A phenylalanine on a loop, flanked by a serine and lying near a tyrosine, marks the site studied here on a nucleoplasmin-like domain-containing protein from Trichomonas vaginalis. The binder is a nanobody, numbered sequentially along its chain. Every structure and binding outcome below is computed, not measured.

Target sequence: MSVFRMSVQGGQTVPIEFKSFMMVTISKGILLRRPDPSKQVIITIKYTPLPNQTQPQTSETSDILATFEPGKDEVKIENMYYDTMNPKIVVPEGVEIKFEGNFVASESFIDEDEEENDESTETPEDEEDDEFQDEESEA

Starting nanobody, the first baseline: QVQLQESGGGLVQPGGSLRLSCAASGSFIGSYIMGWYRQAPGKQRELVAAINLSSDTKYADSVKGRFTISRDNAKNTVYLQMNSLKPEDTAVYYCTALDPFLRIRYWGQGTQVTVSS

The predicted pose of the binder on its target:
């Protein structure tokens, strides 16, 4: 697991860069500049949803990543994106913004990342692979 | 819930080749990170190969260059081509499917591969 930080100046659509087999959790947005202090700022993210039975082929869509009300320049975010979703952050003109979070291997619970060993009941189905250990997961 | 069934294991001489197949049912494998693990007697289960939704692959160092994972989403099947087999490759091989949203891994029953002269 490694730190995600990204600073973006406005008028850009900026992809999040991944190594393969990674995901990002975005946990905080910090607005550094807004063009109009009296108006909210909305940051969107474009990504390709993962396929499923009802949509075996998907196309890029947009969603709200963060909303900054007037006078509120820091927000908590709880969003997660996988490398194959190709997420891109869309930042409005005149806005400067910083995002924080973490990169995590998308197989971290396969590799039994370094969460301390819990011997309580194995929530993953009880296969016997677990327990291993000491890699603070990155892919 | 996805169910996984391996086939293609058996006895082979060193230097030989085998192709394992993993047929999936109950779910579309295009939504999963697919992989192969193996477990030799007395050893921990280890990752052999994985393939993500964009068909990027990764391999254990011990098999790199000799094994190839591939997927056929239309047949809902994952393959492991194993070339230049060594006695150290002797193990039970398990197909897995990892749901990246639910973070749940599903396992097949395993197929035995034995490399022996």
């Amino acid at each position: 697991m490694s730190v995600f930080r990204m600073s973006v100046q406005g008028g850009q659509t900026v992809p999040i860069e991944f190594k393969s087999f990674m995901m990002v959790t975005i946990s905080k947005g910090i607005l550094l500049r807004r063009p109009d202090p009296s108006k909210q700022v909305i940051i969107t993210i474009k990504y390709t949803p993962l396929p499923n039975q009802t949509q075996p082929q998907t196309s890029e869509t947009s969603d709200i990543l963060a909303t900054f009300e007037p006078g509120k320049d820091e927000v908590k975010i709880e969003n997660m994106y996988y490398d194959t979703m190709n997420p891109k952050i869309v930042v409005p003109e005149g806005v400067e913004i910083k995002f924080e979070g973490n990169f995590v291997a998308s197989e971290s619970f396969i590799d039994e990342d370094e969460e301390e060993n819990d011997e309580s009941t194995e929530t993953p189905e009880d296969e016997e692979d677990d327990e291993f250990q000491d890699e603070e997961s990155e892919a | 819930q996805v169910q996984l069934q391996e086939s293609g294991g058996g006895l082979v001489q060193p230097g030989g080749s085998l192709r394992l197949s993993c047929a999936a049912s109950g779910s579309f494998i295009g939504s999963y990170i697919m992989g192969w693990y193996r477990q030799a007697p007395g050893k921990q289960r280890e990752l052999v190969a994985a393939i993500n939704l964009s068909s990027d692959t990764k391999y254990a160092d011990s098999v790199k260059g000799r094994f190839t994972i591939s997927r056929d989403n239309a047949k809902n099947t994952v393959y492991l081509q194993m070339n230049s087999l060594k006695p150290e490759d002797t193990a039970v091989y398990y197909c897995t499917a990892l749901d990246p949203f639910l973070r749940i891994r599903y396992w097949g029953q395993g197929t035995q591969v034995t490399v022996s002269s």

Substitutions always refer to the nanobody.

## Design 1

L53 rests on target L50 and T84, D56 hydrogen-bonds to target S20, and I104 has no lasting contact. Do L53->I, D56->A and I104->F impair predicted binding?

Yes, they do, and no reliable pose emerges. Alanine cannot keep the side-chain hydrogen bond, though any of the three could be responsible.

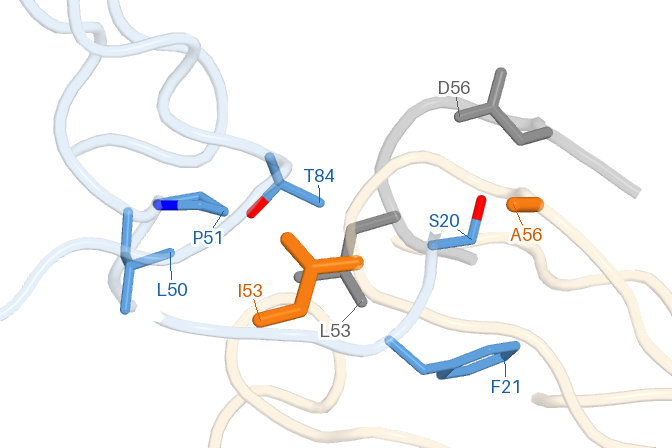
L53->I and D56->A near target S20, F21, L50 and T84, with old side chains gray, new ones orange and target residues blue. These views use one predicted model apiece and draw its polar contacts as dashes; a bond that most other predictions lack is treated as absent in the text.

## Design 2

Besides bonding to target S20, D56 sits near the like-charged target D83. True or false: the D56->M variant and the baseline are predicted to bind about equally.

False; the variant does worse and cannot be placed confidently. Methionine removes the repulsion, but the hydrogen bond is probably worth more.

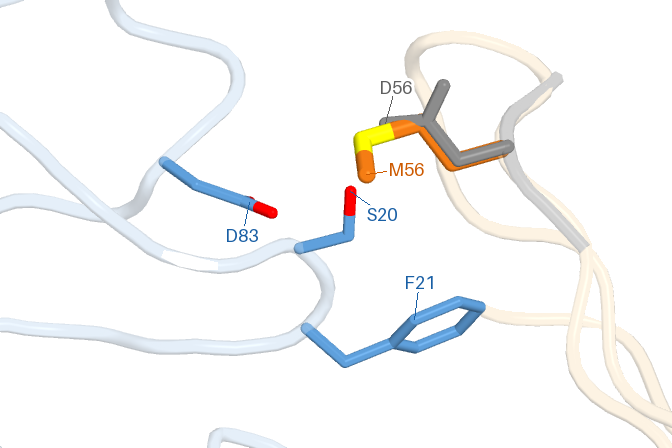
D56->M, overlaid on the earlier pose, beside target S20, F21 and D83.

## Design 3

F28 lies against target P51, N52, Q53 and P56. The binder's N52 touches target F21, and L53 touches target L50 and T84. Would F28->I, N52->G and L53->P hurt binding?

Yes, they are predicted to hurt, leaving the pose uncertain. Adjacent glycine and proline may reshape CDR2, but the effects cannot be separated.

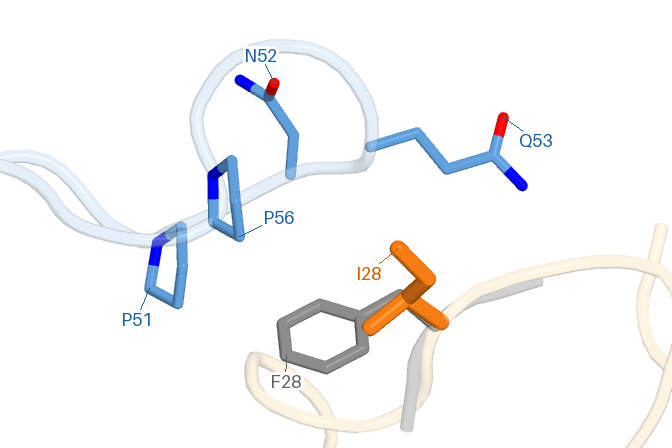
F28->I, overlaid on the earlier pose, with target P51, N52, Q53 and P56.

## Design 4

F28 covers the target's P51 loop, T57 grazes target F21, and R103 leans on target F109. Do F28->V, T57->L and R103->L weaken modelled binding?

Yes, it weakens, with no dependable pose. Replacing arginine removes a positive charge facing an acidic target, which is one possible cause among several.

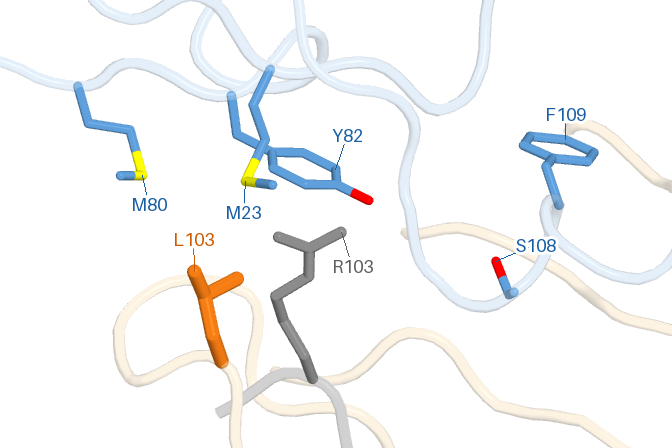
R103->L near target M80, Y82 and F109.

## Design 5

F28 and, faintly, G30 touch target P51, while I104 has no stable partner. Is it true that F28->P, G30->S and I104->T leave predicted binding about equal to the baseline's?

True, about equal, so the baseline stays. None of the new residues holds a contact. The pose shifts, L53 picks up target P51, and both L53 and F101 leave target L50. The F28 ring appears dispensable in this combination, though the contacts do not explain why.

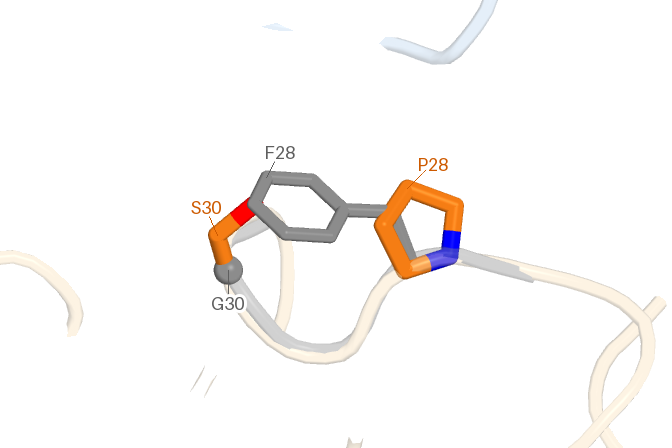
F28->P and G30->S, with the old binder overlaid on the new pose and no target residue close enough to draw.

## Design 6

L53 sits against target L50 and T84, and I104 makes no steady contact. Would L53->G and I104->T hurt how the nanobody sticks?

No, they should help, and this design becomes the baseline. G53 only brushes target T84, and T104 brushes target F109 and I110. In the shifted pose, S31 gains target L50 and F101 gains target N52. Removing the leucine may let neighboring loops settle closer.

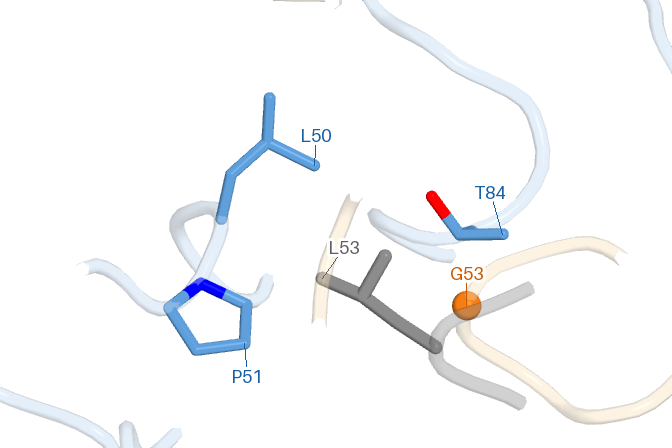
L53->G beside target L50, P51 and T84.

## Design 7

The binder's N52 now touches target F21 and T84 and hydrogen-bonds to target D83, while T104 skims target F109 and I110. Do N52->D and T104->V impair predicted binding?

Yes, severely, and no trustworthy pose remains. The likelier culprit is aspartate, which replaces a hydrogen-bond donor with a negative charge beside target D83.

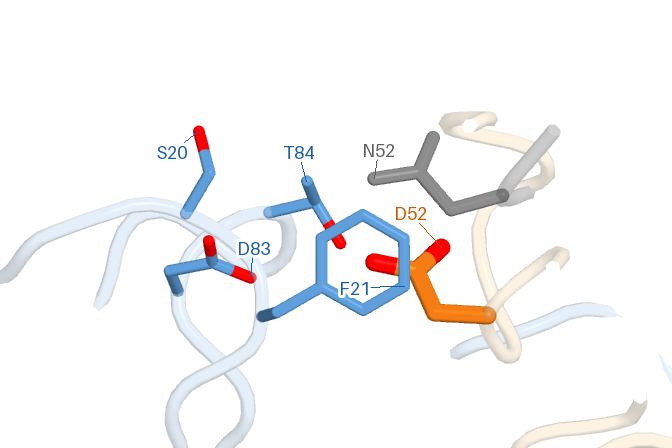
N52->D among target S20, F21, D83 and T84.

## Design 8

F28 rests on the target's P51 loop, L98 meets target S106 and F109, and Y106 has no consistent contact. True or false: with F28->A, L98->I and Y106->W, predicted binding roughly matches the baseline's.

False; it is far worse, and the pose is unresolved. Isoleucine's branching near the backbone might disturb CDR3, but the other substitutions could matter as much.

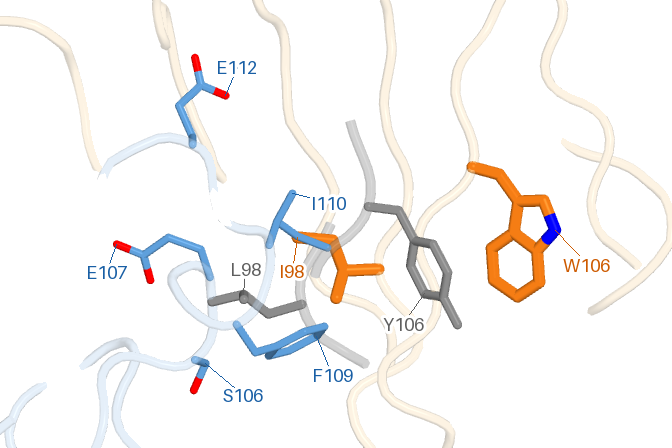
L98->I and Y106->W near target S106, E107, F109 and I110.

## Design 9

T104 lightly touches target F109 and I110. Would T104->I hurt binding?

No, the prediction shows no real effect, and the baseline keeps threonine. I104 holds no contact. The pose moves, and target F109 trades binder R103 for I33, Y37 and A50. Since this design differs from the start only by L53->G, the glycine probably accounts for the gain in design 6.

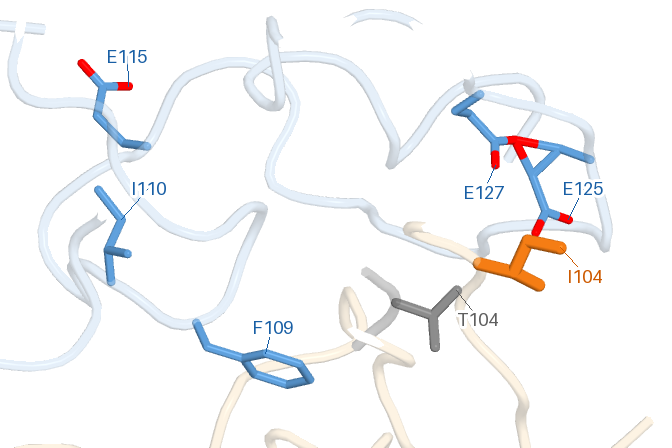
T104->I near target F109 and I110.

## Design 10

F28 contacts the target's P51 loop, S54 grazes target T84, and F101 lies on target L50 and N52. Do F28->N, S54->H and F101->V impair modelled binding?

Yes, by a large margin, with no convincing pose. Losing both aromatic rings plausibly strips too much cover from that loop, although the histidine may also crowd target T84.

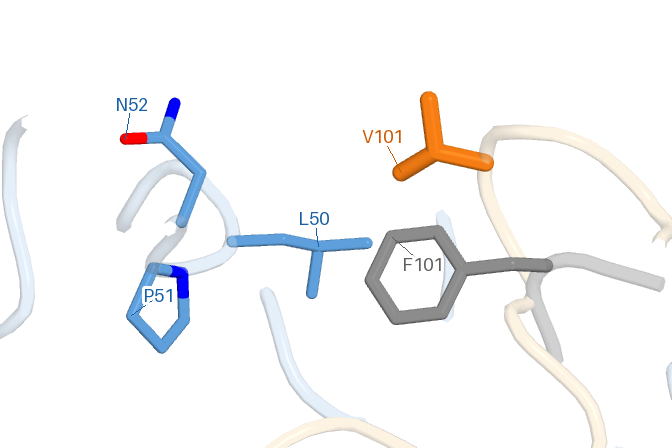
F101->V beside target L50, P51 and N52.

## Design 11

S27 brushes target Q53. P100 nestles against target L50 and Y82, and its backbone hydrogen-bonds to Y82. Is it true that the S27->G, P100->V variant should bind about as well as the baseline?

False; it is predicted to bind worse. G27 still brushes target Q53, but V100 keeps only the packing on target Y82. As the pose shifts, S31 loses its hydrogen bond to the backbone of target P51, and F101 loses target N52. Proline's rigidity may hold CDR3 in position, though the glycine could contribute to the loss.

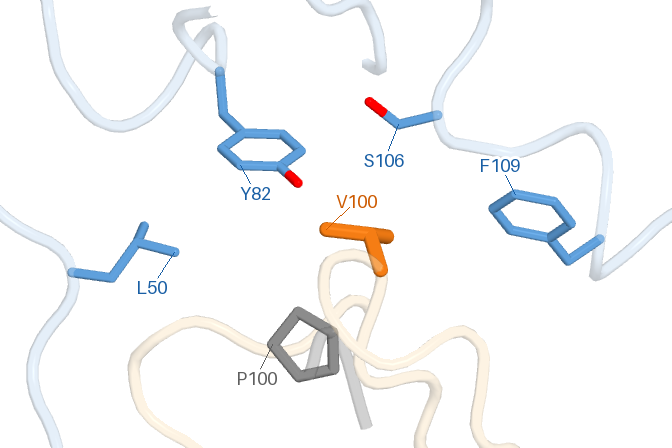
P100->V with target L50, Y82, S106 and F109.

## Design 12

L98 contacts target S106 and F109. Would L98->W hurt binding?

No, it is predicted to help, giving a new baseline. W98 only grazes target Y82 and S106, while target F109 leaves binder R103 for I33, L47 and A50. The larger ring may steer F109 toward this hydrophobic patch. However, design 9 shows a similar move without a gain, so the contacts are an incomplete explanation.

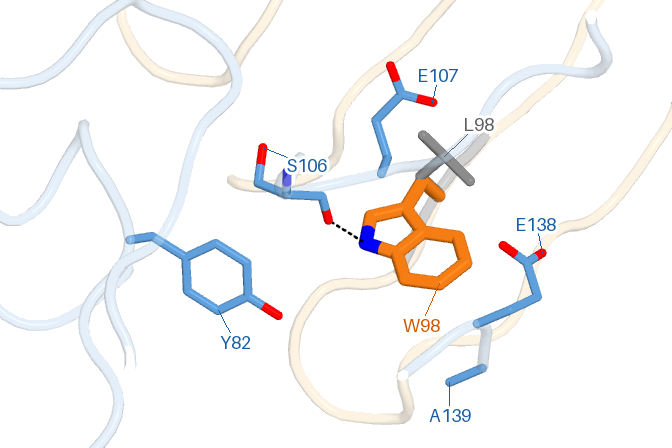
L98->W near target Y82, S106 and E107, with the old binder overlaid on the new pose.

## Design 13

S31 touches target L50 and P51 and hydrogen-bonds to the P51 backbone, while D56 bonds to target S20. Do S31->L and D56->E impair predicted binding?

Yes, greatly, and the nanobody cannot be placed reliably. Leucine lacks serine's hydroxyl, and glutamate may reach too far for target S20. Either could break a close polar fit.

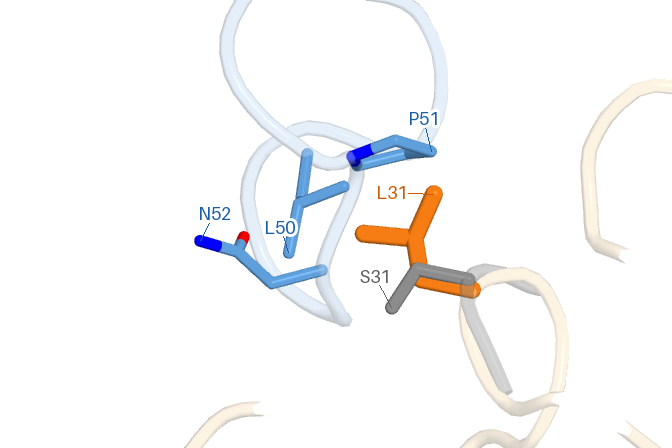
S31->L, overlaid on the earlier pose, by target L50, P51 and N52.

## Design 14

K58 lies against target F21. True or false: the K58->F variant and the baseline are expected to bind about equally.

False; the variant is far worse and has no credible pose. Lysine's flexible chain can lie along an aromatic ring while its charge suits the acidic target. A rigid, neutral phenylalanine probably cannot fill that role.

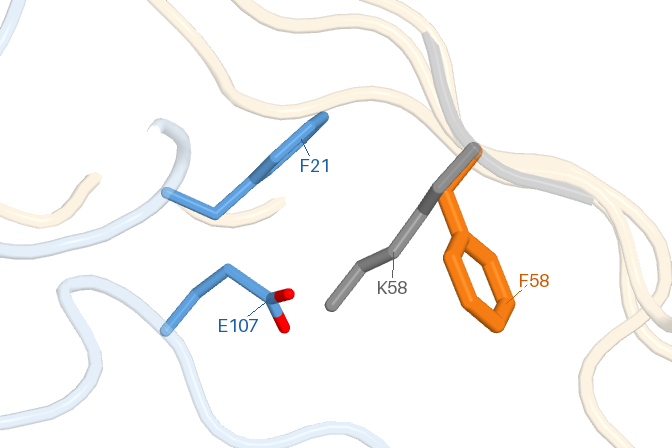
K58->F, overlaid on the earlier pose, near target F21 and E107.

## Design 15

S54 grazes target T84, T104 now has no lasting contact, and R105 touches target S108 and hydrogen-bonds to its backbone. Would S54->T, T104->I and R105->K hurt binding?

No, they should help, and all three are kept. T54 sits more firmly on target T84, perhaps through its added methyl group. I104 remains without a partner, and K105 only skims target F109 and I110. Since T104->I was neutral earlier, the other two are likelier sources of the gain, but neither is tested alone.

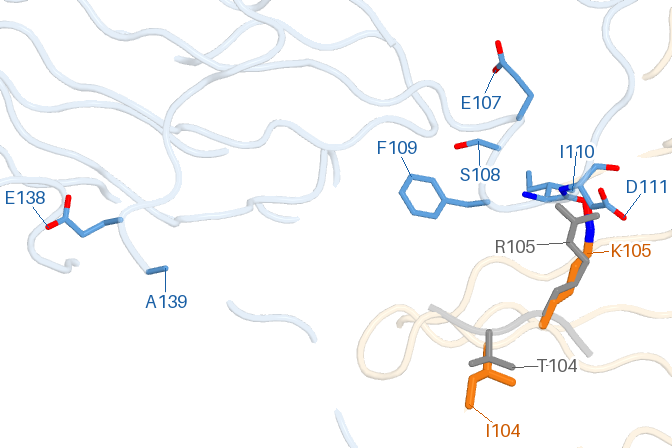
R105->K and T104->I near target S108, F109, I110 and D111.

## What the target asks of a binder

Design 15 is the best overall, differing from the start by L53->G, S54->T, L98->W and R105->K. It is predicted to bind far better than the start, with moderate confidence in its interface.

Final sequence: QVQLQESGGGLVQPGGSLRLSCAASGSFIGSYIMGWYRQAPGKQRELVAAINGTSDTKYADSVKGRFTISRDNAKNTVYLQMNSLKPEDTAVYYCTAWDPFLRIKYWGQGTQVTVSS

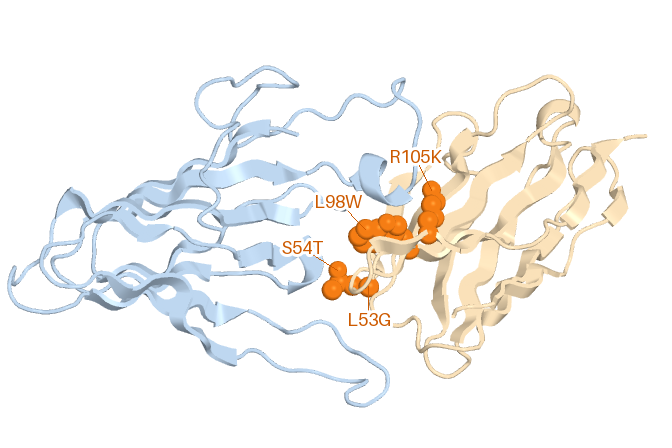
The final complex, with the target pale blue, the binder pale orange and side chains that differ from the start as orange spheres.

Around target F21, the predictions favor a cradle of binder I33, A50, N52 and K58. They favor short polar side chains for hydrogen bonding: N52 to target D83, D56 to target S20, and S31 to the target P51 backbone. Near target T84, they prefer glycine at 53 and accommodate threonine at 54.

Target Y82 and L50 are met by rings, with W98 and P100 on the former and P100 and F101 on the latter. F28 covers the target's P51 loop, though one design does as well without it. In the final model, binder I33 also meets target F109, R103 rests on target M80, and framework R45 forms a salt bridge with target D111. Position 104 accepts either threonine or isoleucine.

The clearest predicted penalties are for methionine at 56 and phenylalanine at 58. On evidence from combined substitutions, the predictions also discourage an acid at 52, a bulky residue at 31, and valine in place of the rings at 100 or 101.